The site to be covered on this bacterial PadR family transcriptional regulator poses a mixed chemical problem. Aromatic rings and prolines offer nonpolar surface, but they lie among acidic and basic side chains and are spread over helix, strand and loop. A binder has to bury the former while accommodating the charges.

The target sequence is: MEDLERQLKRGTLEMILLHMLAEEPRYGYELVSQLDERTGGAFSMKEGTLYPVLYRLEDRGLIEAEWSQPQRGVPRKYYRRTDAGTRHLEELRAQWSAFVDSVERLLASSGPARASDRSD

The starting design, an 89-residue helical minibinder, is: QNEEDEDDEDAEELLEILKKKKKDGLEMIKMMKEKGFDKKEIMQTAEYLIDEFQAVAESVDDEEVSKKIREMAKELAKKIEKILEEEDE

Predicted structure:
Amino acid sequence: MEDLERQLKRGTLEMILLHMLAEEPRYGYELVSQLDERTGGAFSMKEGTLYPVLYRLEDRGLIEAEWSQPQRGVPRKYYRRTDAGTRHLEELRAQWSAFVDSVERLLASSGPARASDRSD
Amino acid sequence: QNEEDEDDEDAEELLEILKKKKKDGLEMIKMMKEKGFDKKEIMQTAEYLIDEFQAVAESVDDEEVSKKIREMAKELAKKIEKILEEEDE
Repeated sequence: MEDLERQLKRGTLEMILLHMLAEEPRYGYELVSQLDERTGGAFSMKEGTLYPVLYRLEDRGLIEAEWSQPQRGVPRKYYRRTDAGTRHLEELRAQWSAFVDSVERLLASSGPARASDRSD
Repeated sequence: QNEEDEDDEDAEELLEILKKKKKDGLEMIKMMKEKGFDKKEIMQTAEYLIDEFQAVAESVDDEEVSKKIREMAKELAKKIEKILEEEDE
């Protein structure tokens, strides 16, 4: 049985990656380190976990990879968000907000558990 | 019909995507050769490509899928070696 945190990471990773790639184009390793730093370790993960998500986003046209042309060294792949990726992020954020609101509303309506608590 | 279980569908999608990335990687290697990068430079980019496949294979829970991804990485490495040998011939 997977814990809740792992499942939430799986369900939100596309949205988070699209958000971070809107800030600026990034190499894959930068995404891993930035996720770790900005969440205080809550989204710590191996690069290998991230690549399949990036590849799916790229295959769907939501991001694109470009090869850097550094002054020294060799080309290396970095990612940036497309216009389609921007629209998809907006959809994902709306879906996330609606889902969170629905869950919170339900939990609030379950509040009378204390009123019915008779310590049996 | 649409009765594939979720794990099988995810594995098939991942493998299909990786086949595309292998092809894209090989095209980048050929382009570097055409643009006059030397073998050492080409191998550095090749290492990035192969390391990505290995990292994915290490992170996948299904051992059969992991093995298929490692085979893709080996095939990629062999094809890159062949491309570099053709330069010498």

All structures and outcomes here, including every statement about binding, come from computation rather than experiment.

At the outset, the binder's first helix runs along target Pro52, Tyr55, Arg56, Glu58 and Asp59. Its second helix crosses from target Gly48 and Tyr51 to Trp67 on a strand and the loop from Val74 to Arg76. Mutations are always in the binder, and each variant is built on and compared with the template, the highest-ranked design up to that point.

The first variant, Y48Q, replaces a tyrosine in the second helix that rests against target Arg76. It ranks higher than the start and becomes the template. The glutamine lies against target Trp67, and binder Asp7 and Asp10 gain salt bridges to target Arg6 and Arg10, although binder Met28 and Leu49 lose Trp67. A slimmer side chain may let the helices settle differently, so the benefit need not be local.

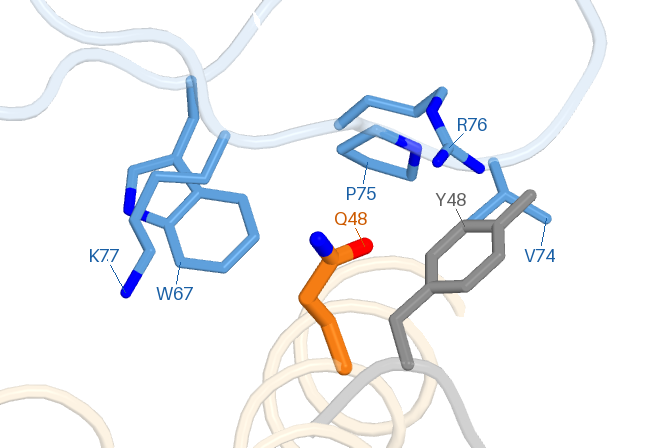
Y48Q beside target Trp67, Pro75 and Arg76, with the old side chain gray, the new one orange and target residues blue. These views use one predicted model apiece and draw its polar contacts as dashes; the description keeps to bonds found in a majority of the models.

F37Y+L49V changes a loop phenylalanine that now has no stable target contact and a second-helix leucine that only grazes target Tyr55. The pair outperforms the template in silico, and both mutations are carried forward. The binder repositions, putting Tyr37 against target Pro75 and Val49 against target Trp67. Binder Asp24 gains a hydrogen bond to Trp67, while the recently formed salt bridges disappear. Better engagement of the strand and loop is a plausible cause, though neither mutation can be credited alone.

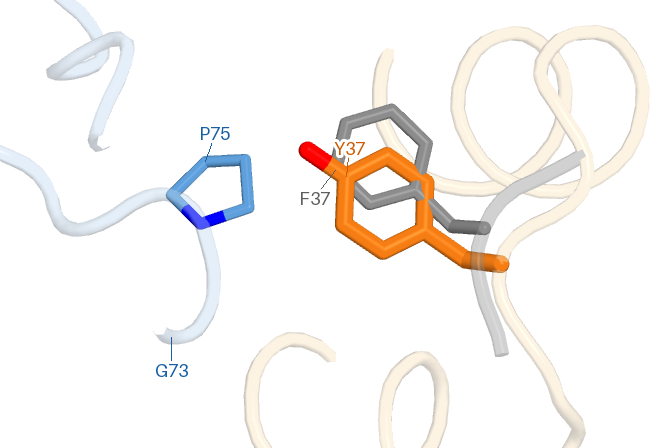
F37Y near target Gly73 and Pro75, with the old binder laid onto the new pose.

In I17Y+A55E, the first-helix isoleucine being replaced sits on target Tyr55, and the second-helix alanine just brushes target Gly48. This combination is expected to hurt badly. The new tyrosine reaches target Tyr55, Glu58 and Asp59 and hydrogen-bonds to Glu58, but the new glutamate presses against target Glu47. Repulsion between the carboxylates could outweigh the added contacts, or the ring may itself fit poorly.

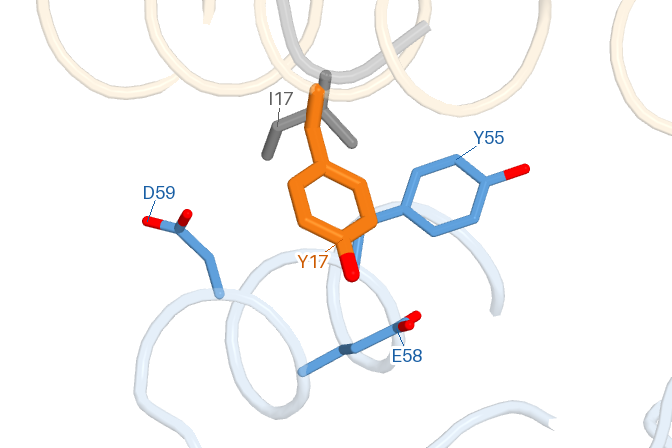
I17Y with target Tyr55, Glu58 and Asp59.

E52I removes a second-helix glutamate that lies against target Tyr51 and Tyr55 and hydrogen-bonds to the latter. The ranking is essentially unchanged, and the template keeps its glutamate. Isoleucine touches both rings without the hydrogen bond, suggesting that nonpolar contact can stand in for the polar interaction.

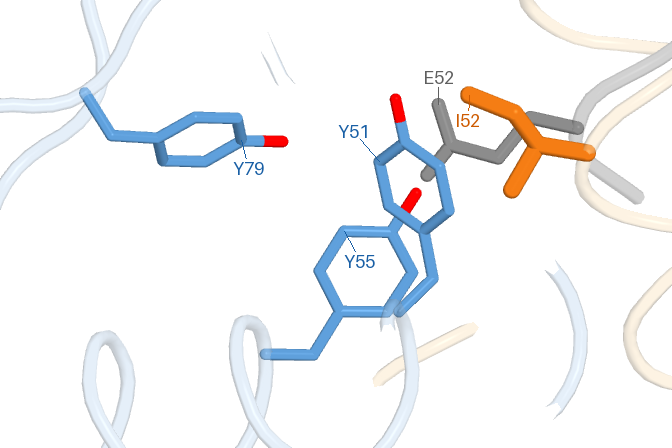
E52I among target Tyr51, Tyr55 and Tyr79.

Y37W+E41R alters the binder's loop tyrosine, on target Pro75, and a second-helix glutamate, on target Val74. The variant ranks level with the template and is not retained. Tryptophan moves to target Gln69, while arginine takes over Pro75 and hydrogen-bonds to the backbone of target Pro70. With binder Asp24 losing its bond to target Trp67, this looks like an even exchange of contacts.

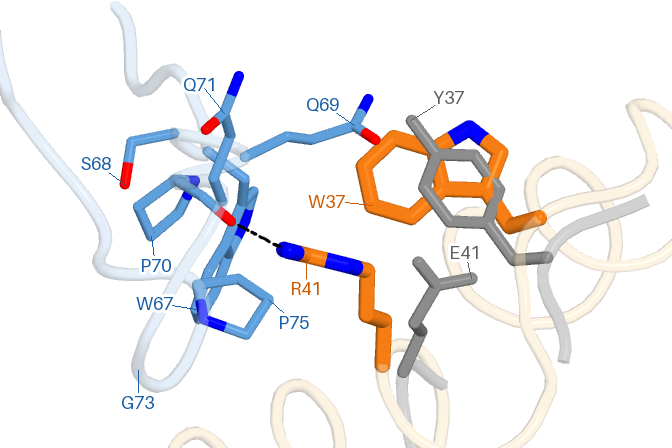
Y37W+E41R near target Gln69, Pro70 and Pro75, with the old binder laid onto the new pose.

I17L+K21Q changes two first-helix residues that both contact target Tyr55. The lysine also forms a salt bridge with target Glu58, but sits close to the like charge of target Lys77. The pair is expected to help, and it becomes the template. Leu17 spreads across target Tyr55, Arg56 and Asp59, while Gln21 stays on Tyr55 and hydrogen-bonds to both Glu58 and Lys77. A neutral amide can donate to an acid and accept from an amine, which probably relieves the repulsion, though the leucine's broader contact may matter too.

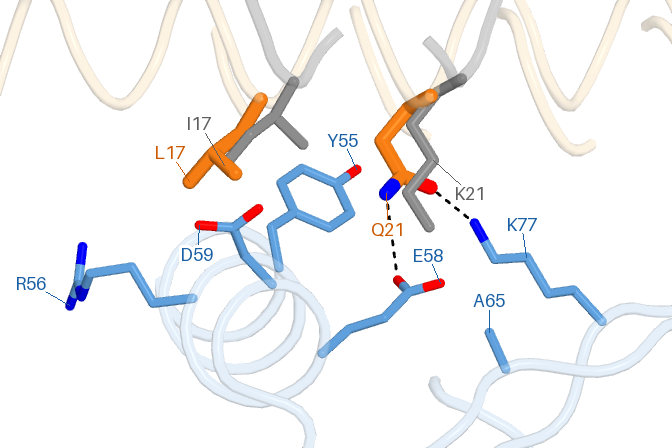
I17L+K21Q with target Tyr55, Arg56, Glu58, Asp59 and Lys77.

V56Y puts a large ring in place of the second-helix valine nestled against target Tyr51 and Pro52. It ranks far lower. The tyrosine contacts target Pro52 and Tyr55 but leaves Tyr51. Along the same helix, binder Ser59 loses target Gly48, and binder Gln48, which in this template touches target Arg76 and hydrogen-bonds to the Pro75 backbone, loses both. The ring is probably too bulky for the helix to seat properly.

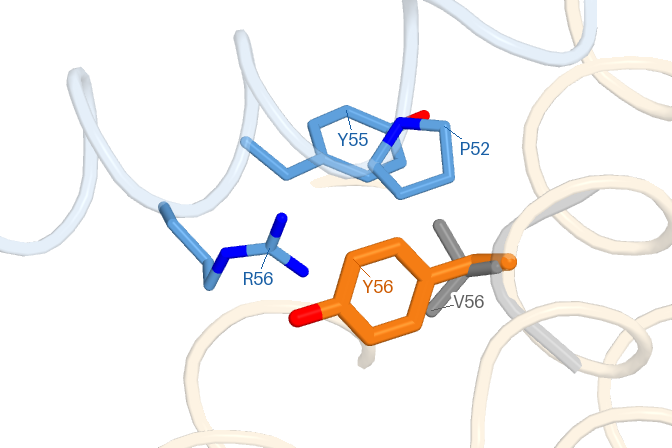
V56Y near target Pro52, Tyr55 and Arg56, with the old binder laid onto the new pose.

V56I adds a single carbon to that same valine on target Tyr51 and Pro52. In silico it performs about as well as the template, so valine stays. Isoleucine keeps those partners and reaches target Gly48 and Tyr55, while binder Glu52 loses its packing against Tyr55. There appears to be room for a slightly larger branched side chain, but no reward for it.

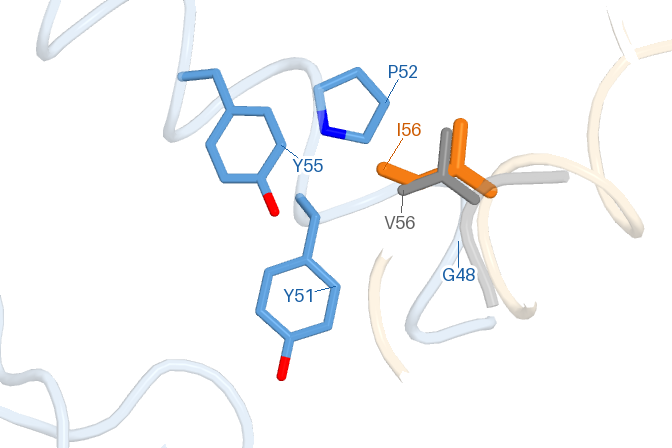
V56I among target Gly48, Tyr51, Pro52 and Tyr55.

Q21N shortens the binder glutamine that rests on target Tyr55 and links target Glu58 and Lys77. The variant underperforms in silico. Asparagine holds on to Tyr55 and Lys77 but drops the hydrogen bond to Glu58, presumably because it is one methylene too short to span the charged pair.

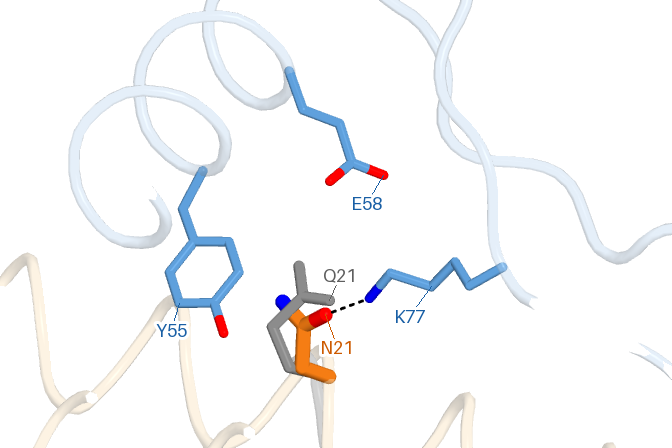
Q21N with target Tyr55, Glu58 and Lys77.

T45F+A55S changes two second-helix residues: a threonine that touches target Trp67 and hydrogen-bonds to the backbone of target Pro75, and the alanine skimming target Gly48. Together they rank lower. Serine gains a hydrogen bond to the Gly48 backbone, and phenylalanine contacts Trp67 and target Val74 but cannot bond to Pro75. Binder Asp24 and Val49 both lose Trp67, and Asp24 ends up near the like charge of target Glu58, hinting that the ring crowds its neighbors.

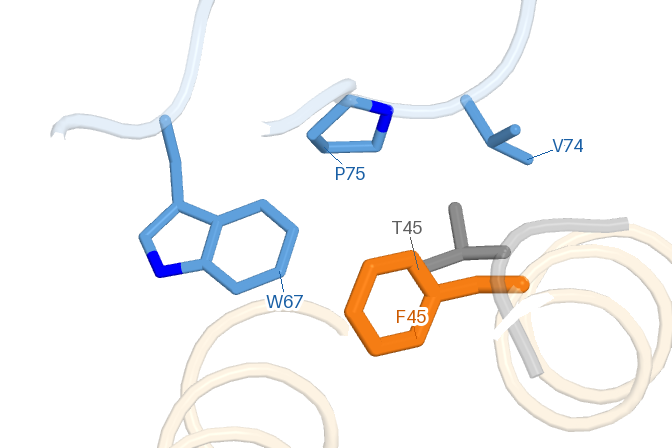
T45F with target Trp67, Val74 and Pro75.

Q44E+T45F combines that same threonine replacement with a change to the adjacent binder glutamine, which lies on target Val74. This pair is also expected to hurt. Glutamate keeps Val74 and phenylalanine keeps target Trp67, but binder Asp24 again gives up its Trp67 hydrogen bond and approaches target Glu58. The recurrence points to the phenylalanine, although it is never tested alone.

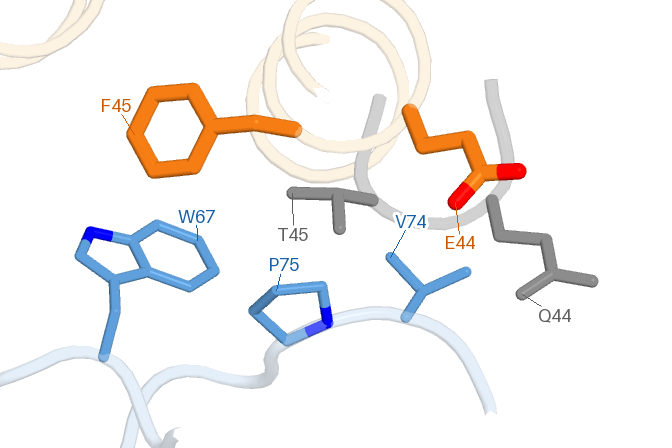
Q44E+T45F with target Trp67, Val74 and Pro75.

L14P+V56G replaces a first-helix leucine on target Pro52 and the second-helix valine on target Tyr51 and Pro52. The result ranks far below the template. The binder shifts, with the proline making a backbone hydrogen bond to target Tyr55 and the glycine scarcely reaching that ring, and binder Gln21 loses target Tyr55 and Lys77. Both substitutions strip nonpolar cover from Pro52 and both tend to destabilize helices, so either could be responsible.

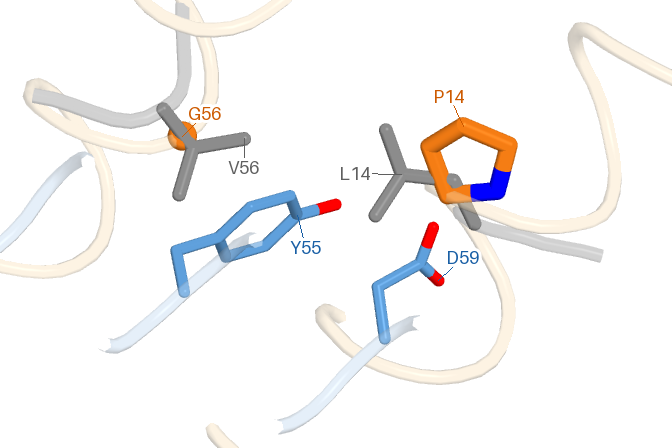
L14P+V56G near target Tyr55 and Asp59, with the old binder laid onto the new pose.

Q21H+V56S exchanges the glutamine linking target Glu58 and Lys77, along with the valine covering target Tyr51 and Pro52. It underperforms by a wide margin in silico. Histidine preserves the glutamine's hydrogen bonds and its contact with target Tyr55, whereas serine makes only glancing contacts. Loss of the valine's nonpolar bulk is the likelier cause, though histidine is not thereby shown to be harmless.

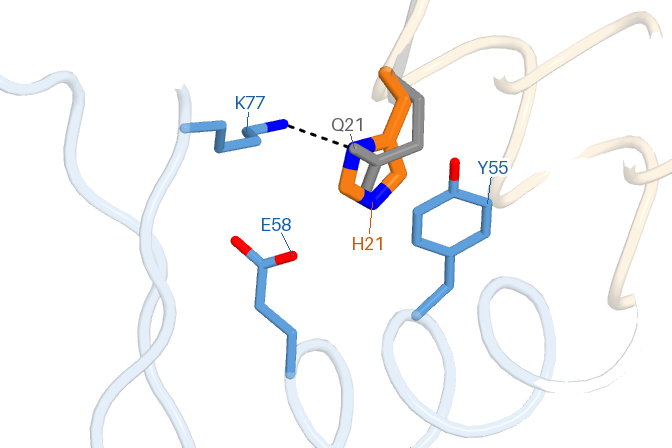
Q21H with target Tyr55, Glu58 and Lys77.

V65T+E86A changes two residues of the binder's third helix, neither in lasting contact with the target. No appreciable change is predicted, and the template stands. The replacements also stay clear of the target, consistent with these positions lying outside the interface.

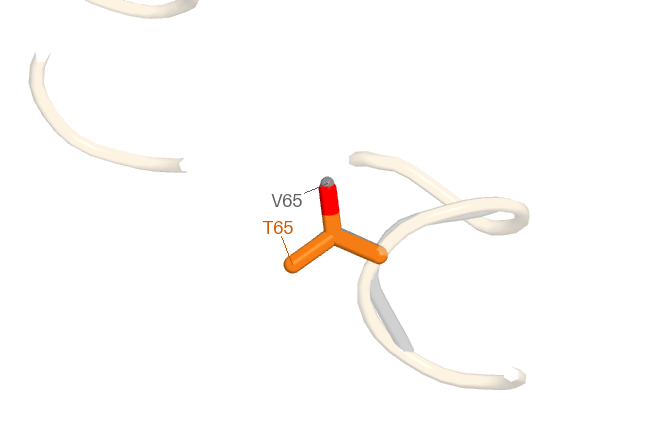
V65T, with no target residue close enough to be drawn.

E13N+Q21W replaces a first-helix glutamate lying against target Arg56 and the glutamine between target Glu58 and Lys77. A large drop in rank follows. Asparagine has no persistent partner, and tryptophan touches target Tyr55 without either of the glutamine's hydrogen bonds. Binder Gln48 also loses its bond to the target Pro75 backbone. The penalty may reflect both the lost polar contacts and the difficulty of fitting an indole.

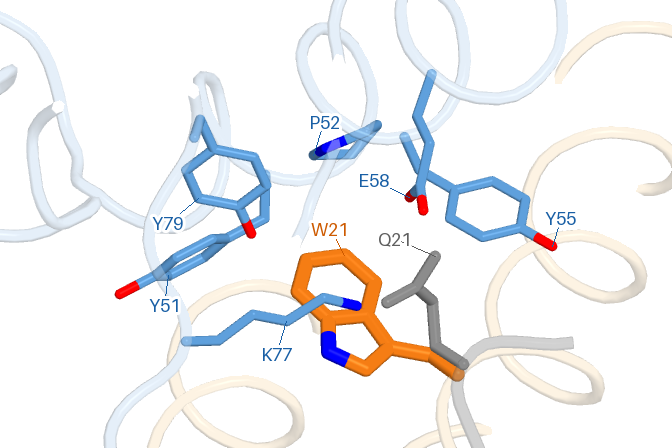
Q21W among target Tyr51, Tyr55, Glu58 and Lys77.

Q48M+D61E changes the binder glutamine engaging target Arg76 and the Pro75 backbone, plus a loop aspartate with no stable partner. The pair is expected neither to help nor to hurt, and is set aside. Methionine retains Arg76 without the hydrogen bond, while the glutamate forms a salt bridge with target Arg6. Either that hydrogen bond contributes little or the salt bridge compensates.

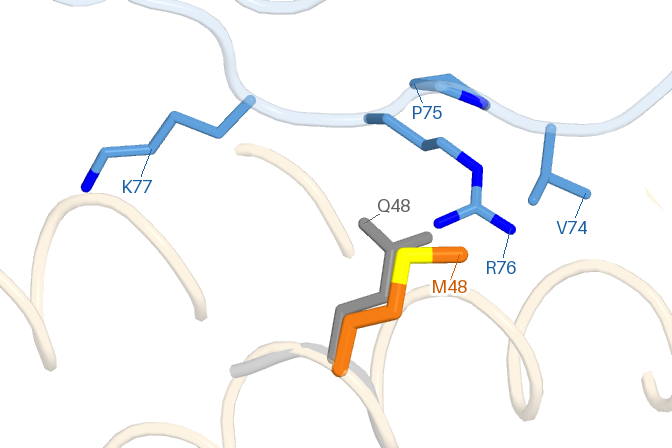
Q48M with target Val74, Pro75, Arg76 and Lys77.

Q21F places an aromatic ring where the binder's glutamine touches target Tyr55 and bonds to Glu58 and Lys77. It ranks lower than the template. Phenylalanine lies against Tyr55 and Lys77 but offers no hydrogen bonds. As with asparagine, failing to serve both charged residues is the likely cost.

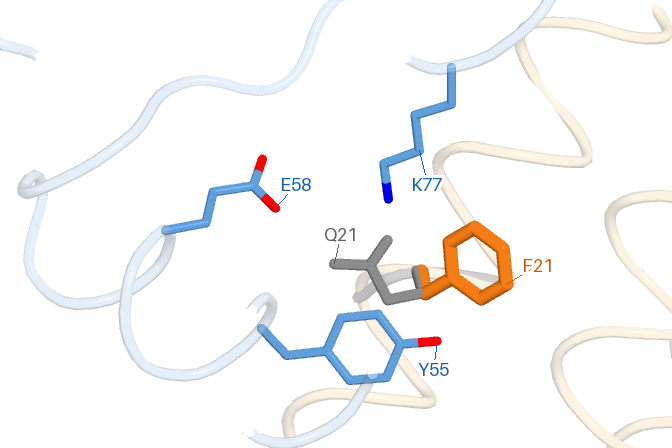
Q21F with target Tyr55, Glu58 and Lys77.

L18M+T45V changes a first-helix leucine on target Tyr55 and the threonine that contacts target Trp67 and the Pro75 backbone. The variant ties with the template in silico and is not adopted. Methionine stays on Tyr55, and valine touches Trp67 and target Val74 while giving up the backbone hydrogen bond. Since valine has nearly threonine's shape, the earlier phenylalanine variants more probably suffer from bulk than from the missing hydroxyl.

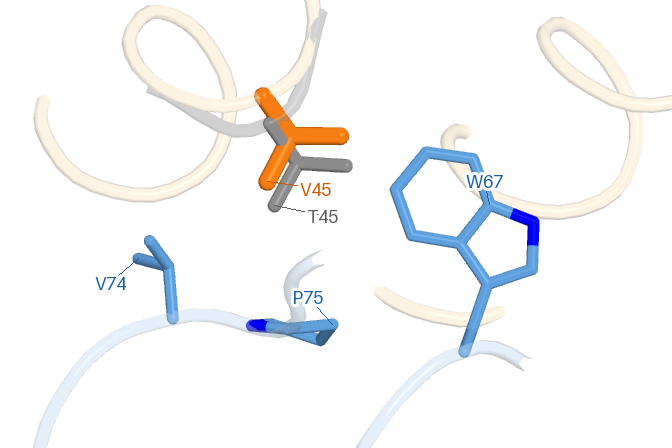
T45V with target Trp67, Val74 and Pro75.

E52K reverses the charge of the binder glutamate that touches target Tyr51 and hydrogen-bonds to target Tyr55. This is expected to hurt severely. The binder moves, the lysine finds no steady partner, and binder Met32 and Thr45 lose their contacts with target Val74 and the Pro75 backbone, respectively. Because isoleucine is tolerated here, losing the acid is an insufficient explanation. More likely the positive charge is unwelcome near target Lys77, with which this glutamate forms a salt bridge in the starting design.

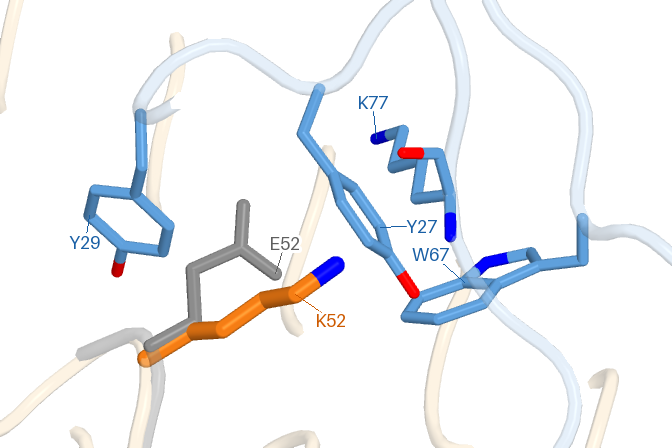
E52K with target Tyr27, Tyr29, Trp67 and Lys77, with the old binder laid onto the new pose.

The best design overall is therefore the template carrying I17L+K21Q+F37Y+Y48Q+L49V. It ranks far higher than the start, and its interface is predicted with confidence.

Its sequence is: QNEEDEDDEDAEELLELLKKQKKDGLEMIKMMKEKGYDKKEIMQTAEQVIDEFQAVAESVDDEEVSKKIREMAKELAKKIEKILEEEDE

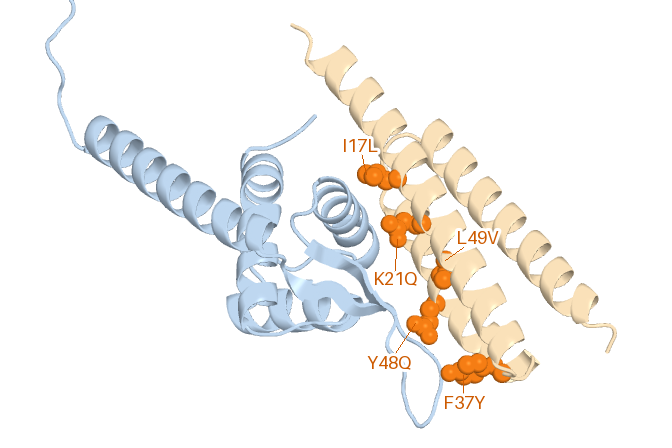
The whole final complex, with the target pale blue, the binder pale orange and side chains that differ from the start as orange spheres.

The predictions favor a binder that covers this target's rings with modestly sized side chains. Binder Leu14, Leu17 and Leu18 cover the stretch from target Pro52 to Tyr55, and position 56 wants valine or isoleucine against target Tyr51 and Pro52. At position 21, glutamine is preferred, apparently for the reach and polarity to join target Glu58 and Lys77. Position 52 accepts glutamate or isoleucine against the target's tyrosines. Around target Trp67 and the neighboring loop, the favored arrangement has binder Asp24 as a hydrogen-bond partner, Tyr37 on target Pro75, compact threonine or valine at 45, valine at 49, and a flexible glutamine or methionine at 48.

The clearest predicted liabilities are lysine at binder position 52, tyrosine at 56, and asparagine or phenylalanine at 21. Paired mutations also argue, less directly, against glycine or serine at 56, phenylalanine at 45, proline at 14, tryptophan at 21, and tyrosine at 17 combined with an acid facing target Glu47.